The target is an RNA polymerase sigma-70 region 2 domain-containing protein from Planctomycetota.

Target sequence: MSAFSQAPKHEEFMALFVRHEPAIHSFLASLLANLDDAEVVMQETSMAMWKKFGQFETGTSFRNWAFQIARFEAMNFRRKRQRDRHFFSDELVRLLADDAAQHAAQLEEERRVLVHCVARLDPRDRGLLSGCYREGSTIKVYAERVGRTPNAVRKHLARIRTALSLCVRQILGLDGV

Starting binder sequence: MLIFKIAFYIGRLIRKGKATYEDLEEVLKFFPELDEEDKKEAEEVAREGEKSDKPRIMFLLSNYYAQ

This is the structural model for those sequences.
């Protein structure tokens, strides 16, 4: 019941957060090059966003505000872990973050189209696709799990990717590319 | 796979003169689980980038499943 005394703010934040969480997580995964680290920083980011939501200006981009917080948390995380991270420069991370932010709207459009195309795959192809991509998996790891050779999985995945490419191009229009 | 998303972005930065293929090689060291074929595919994604359907779809799928 006490949560409902703040219900309009709480509900507004949760709606925006749920809507944008996949993009924030994807952004973090790119910055950290590690899905486990991205999950840790996602938790830190969500906490920071909740604490600072009173500072979010209505009418401005929630996604850009969230990316600023996520970037800060990611850089802070990297500094805490810096002892063995000399192979992945802070400058490169910043360049990747800026490039990702610049193209976020285009990526969102392409993602919506991809969702449609993936939904049209038969269940077997969809299962192989998600098994290869979702759990921080590689083709080799997935192939071992399901008792197939990596090469057989690669060939199957290649056929799926070709089908998805044709679907995406058809929806987006070749002339508009 | 997260590496294909990262490779796509690095490839775009390389074409802008802001990164090098040595940067990609450093990032690949964070993915010791990749076999040589996956590493070659990541390099292809970086090199071909937005010009070719395979790297583009690999990038989009990596973003779609990056949760």

All structures and binding outcomes here are computed predictions, not laboratory measurements.

## Step 1: F30→D, L34→I, L60→Y

With these swaps, binding probably deteriorates. Binder F30, in helix 2, originally rests against target F87 and F88, an aromatic patch likely to disfavor aspartate. Loop residue L34 grazes target T138, and helix 4's L60 meets target E110. The variant cannot be placed reliably, so the cause remains uncertain.

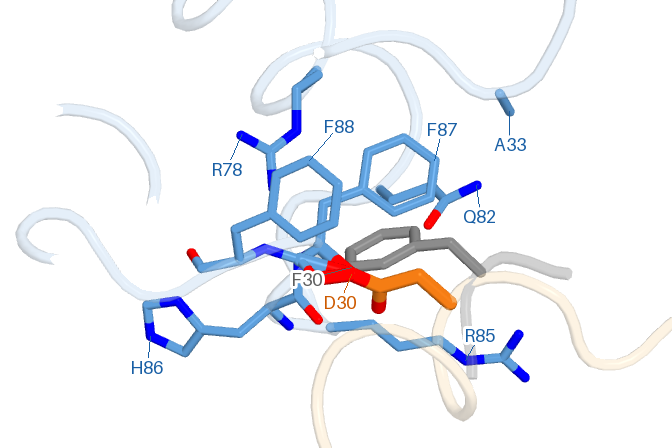
F30→D near target F87 and F88, with the old side chain gray, the new orange and target residues blue. Dashes in these pictures mark polar contacts in a single prediction; the text follows the consensus of the predictions, so the two can differ.

## Step 2: E33→Y, I57→W

This pair appears highly detrimental to predicted binding. The binder's loop residue E33 lies against target T138, while I57, in helix 4, fits against target R161 and L164. Tryptophan may be too bulky there, but no dependable complex emerges to confirm it.

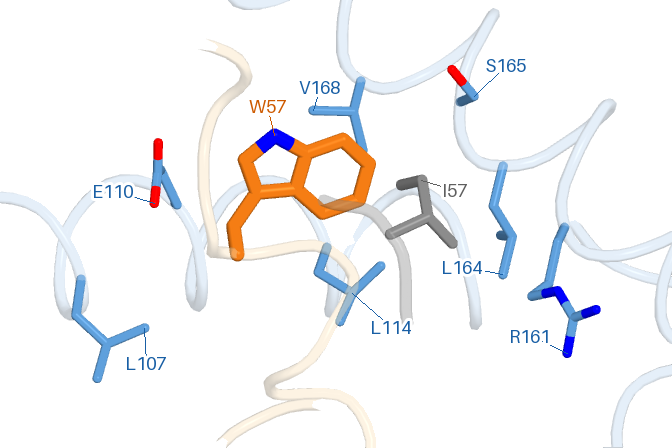
I57→W, laid onto the earlier pose, near target R161 and L164.

## Step 3: L61→V, A66→R

For these helix 4 swaps, predicted binding is sharply down. Binder L61 nestles among target L114, L129, Y133, R161 and L164, whereas A66 only brushes target H25. Shorter valine could underfill the pocket, or arginine could crowd its neighbors; the variant's placement is too uncertain to tell.

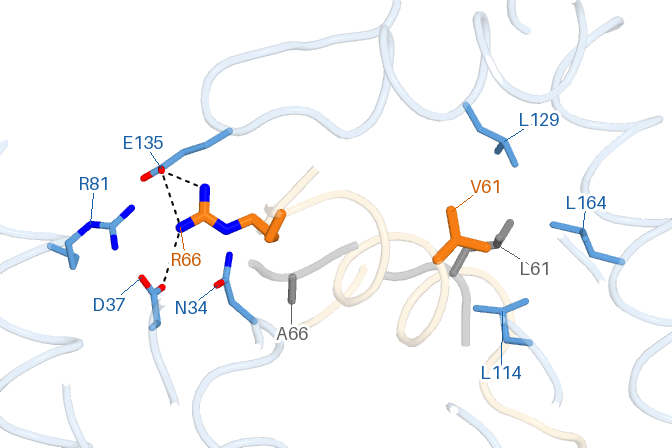
L61→V and A66→R with target residues including L114, L129 and L164.

## Step 4: N63→L, Q67→L

Neither this variant nor the working design is predicted to bind better. In helix 4, binder L63 keeps asparagine's contact with target L107 but cannot hydrogen-bond to target S26. The terminal L67 leaves target P22. New greasy contacts, including binder I6 with target F87, may offset the losses.

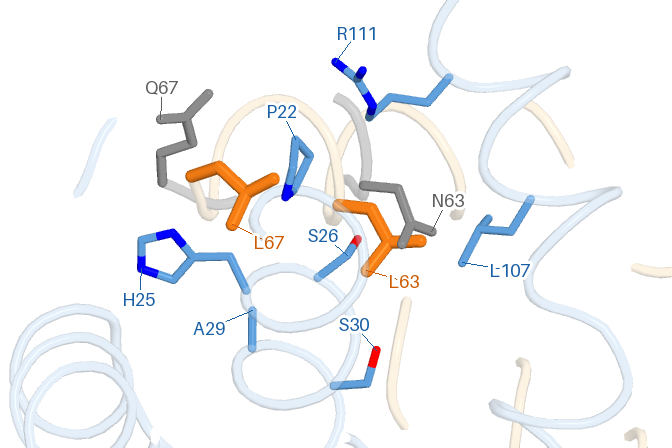
N63→L and Q67→L near target P22, S26 and L107.

## Step 5: E26→T, I57→F

The predicted result is a large loss. Binder E26, in helix 2, has no lasting target contact, so suspicion falls on position 57. Both aromatics tried beside target R161 and L164 accompany unreliable complexes, suggesting limited room, though neither is tested alone.

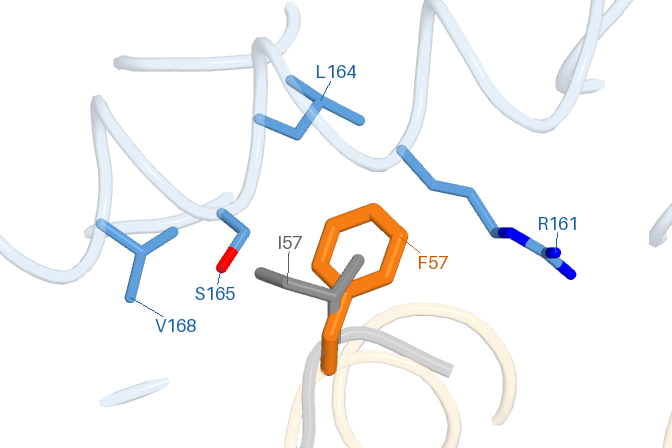
I57→F near target R161, L164 and V168.

## Step 6: L2→I, L13→H

These helix 1 swaps seem to hurt predicted binding. Binder L2 sits against target A29, A33 and L35, but isoleucine only skims that surface. Binder H13 hydrogen-bonds to target L95's backbone yet loses leucine's contact with target L96. Binder K5 also loses hydrogen bonds to target S26 and S30, suggesting a looser helix.

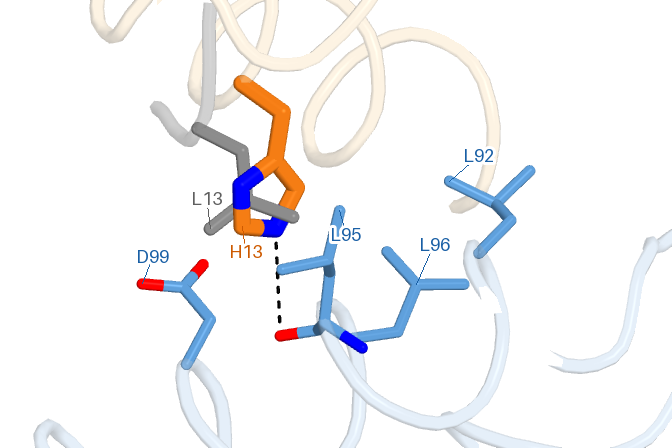
L13→H near target L95, L96 and D99.

## Step 7: R12→Y, E41→S

Binding probably deteriorates severely with this pair. Binder R12, in helix 1, forms a salt bridge with target D99 and hydrogen-bonds to target H103. Helix 3's E41 pairs with target R161. Neutral replacements cannot keep those salt bridges, a plausible explanation, although the variant yields no trustworthy structure.

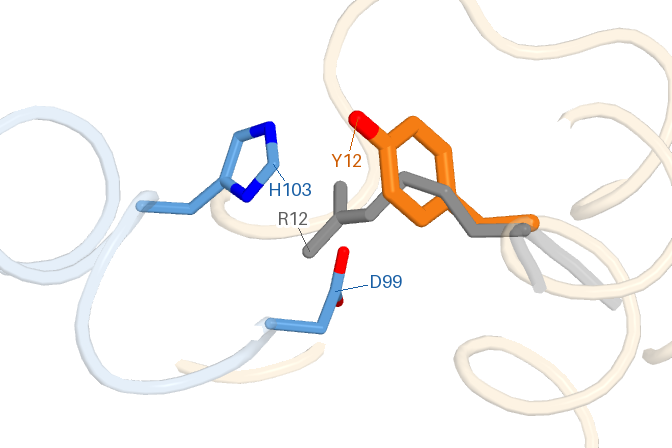
R12→Y, laid onto the earlier pose, near target D99 and H103.

## Step 8: Y9→R, M58→H

These swaps appear strongly beneficial to predicted binding, and both enter the working design. In helix 1, binder Y9 touched target S30 and A100; arginine keeps A100, reaches L96 and forms a salt bridge with D99, while binder K16 loses its own. In helix 4, H58 retains methionine's contact with target R161 and adds hydrogen bonds to it and target Y133. Either new polar attachment could explain the gain.

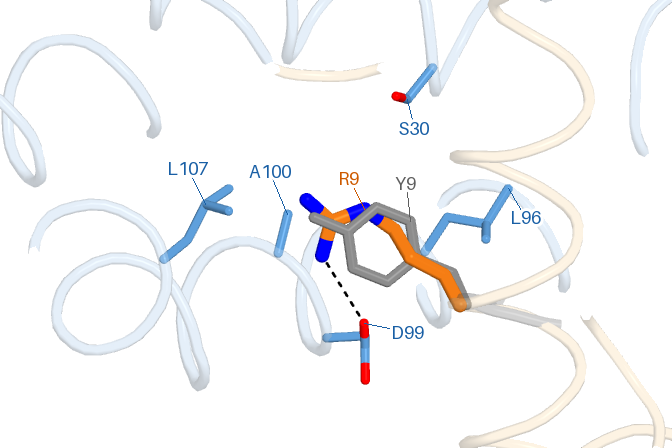
Y9→R near target L96, D99 and A100.

## Step 9: F30→S, Y65→F

Here predicted binding is far down. Binder F30 covers target A33, H86, F87 and F88, but serine reaches only H86. In helix 4, binder F65 keeps tyrosine's contacts with target L129, S130 and Y133. The uncovered aromatic patch looks the likelier cause.

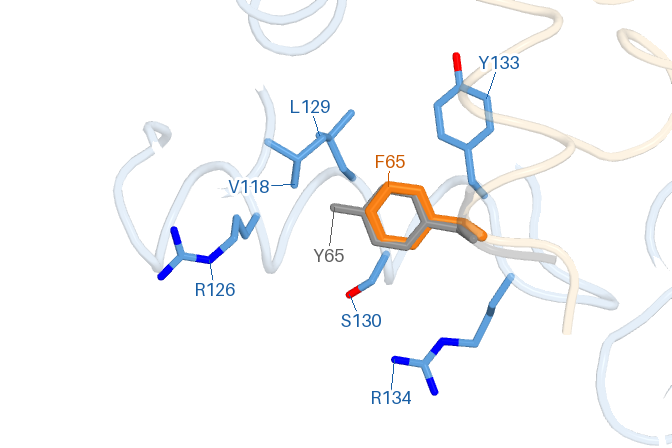
Y65→F near target L129, S130 and Y133.

## Step 10: F30→S, N63→L

Of the two, the working design is predicted to be much the better binder. Binder S30 scarcely reaches the aromatic patch, and L63 again forfeits the hydrogen bond to target S26. Since N63→L belonged to a neutral pair in step 4, the evidence points toward losing F30.

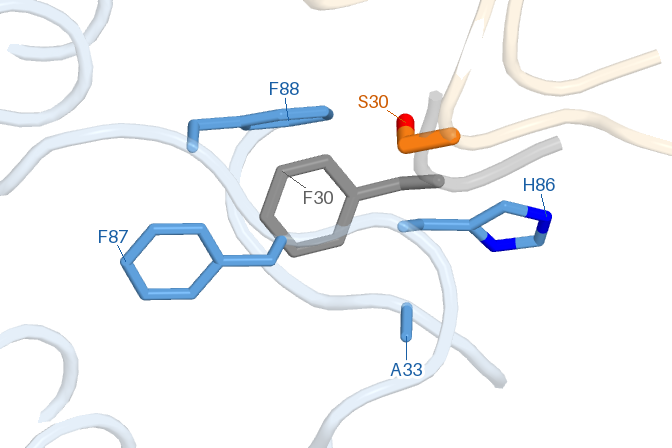
F30→S near target A33, H86, F87 and F88.

## Step 11: F4→Y, Y65→F

The prediction is essentially no change. Binder Y4, in helix 1, meets target Y133 more fully than phenylalanine did. Binder F65 preserves its contacts, suggesting the hydroxyl is dispensable, and neighboring Y64 gains target V118. These additions bring no evident benefit, so the working design stays.

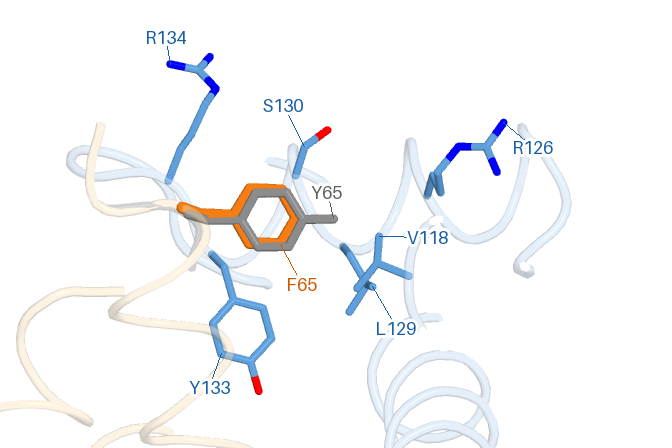
Y65→F near target V118, L129 and Y133.

## Step 12: E33→D, D38→E, Y65→F

This trio seems binding-neutral in the prediction. The shorter binder D33 mostly withdraws from target T138. In helix 3, E38 trades aspartate's salt bridge with target R154 for a hydrogen bond to target I139's backbone, perhaps an even exchange. Binder F65 sits as before.

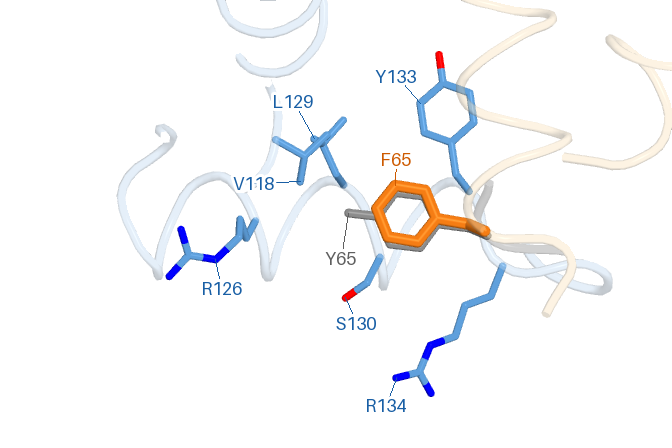
Y65→F beside target L129, S130 and Y133.

## Step 13: D38→E, Y65→F

With just these two, binding probably persists about unchanged. Binder F65 holds its place, while E38 finds no consistent partner and binder E41 loses its salt bridge with target R161. Neither helix 3 charge pair seems essential in this design.

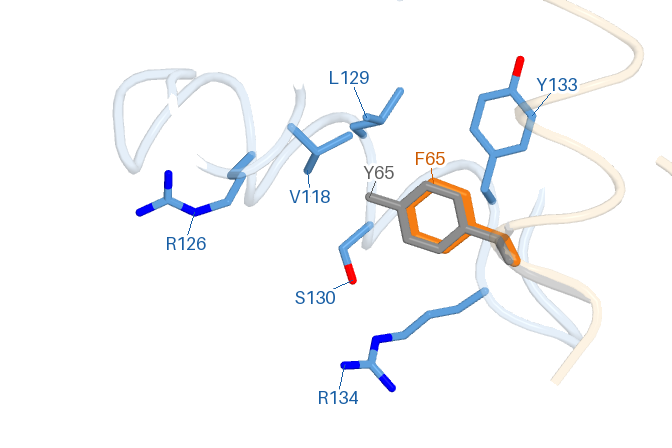
Y65→F with target V118, S130 and Y133.

## Step 14: R9→H, L13→T

This pair appears beneficial to predicted binding and joins the working design. Binder H9 replaces arginine's salt bridge to target D99 with a hydrogen bond, and binder K16 regains its bridge to D99. The smaller T13 keeps target L95 but loses L96. Fewer positive charges competing for D99 may help, though the swaps are not separated.

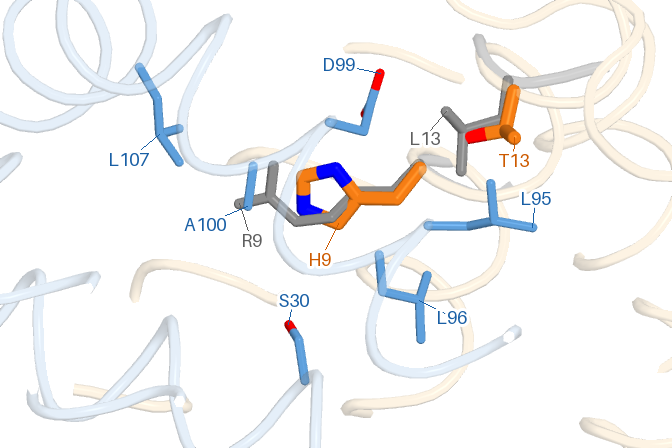
R9→H and L13→T near target L95, L96 and D99.

## Step 15: T13→L, D38→E, Y65→F

Predicted binding is up, and all three swaps are kept. Restored binder L13 spans target L95, L96 and D99, while binder F8 and H9 gain contact with target H103. Binder E38 gives up the bridge to target R154, and F65 keeps tyrosine's contacts. That pair was neutral in step 13, so leucine's fuller hydrophobic coverage is the likeliest contributor, although the background now differs.

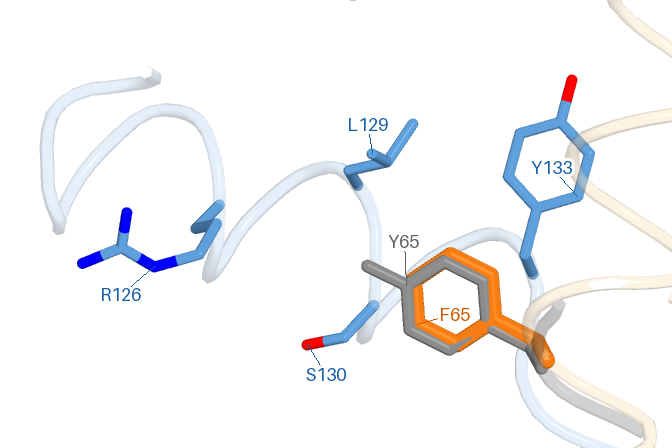
Y65→F near target R126, L129, S130 and Y133.

## What the predictions favor

The best design carries Y9→H, D38→E, M58→H and Y65→F, and is predicted to bind far better than the start.

Final sequence: MLIFKIAFHIGRLIRKGKATYEDLEEVLKFFPELDEEEKKEAEEVAREGEKSDKPRIHFLLSNYFAQ

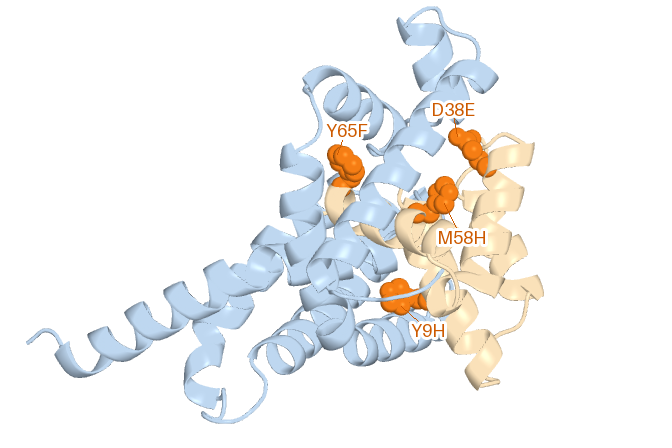
The final complex, with the target pale blue, the binder pale orange and changed side chains as orange spheres.

The predictions favor hydrophobic cover from three binder helices: L13 on target L95 and L96, F30 on target F87 and F88, and I57 and L61 around target L164. Binder position 65 accepts either phenylalanine or tyrosine beside target Y133.

Target D99 appears best served by histidine at binder position 9, alongside positive R12 and K16. Histidine also seems to suit binder position 58, beside target R161, while position 38 tolerates either acid.

Avoid small polar residues at binder position 30, aromatics at 57, shortening L61, and removing the charges at 12 and 41 together. These cautions are inferences, since every swap was tested in combination.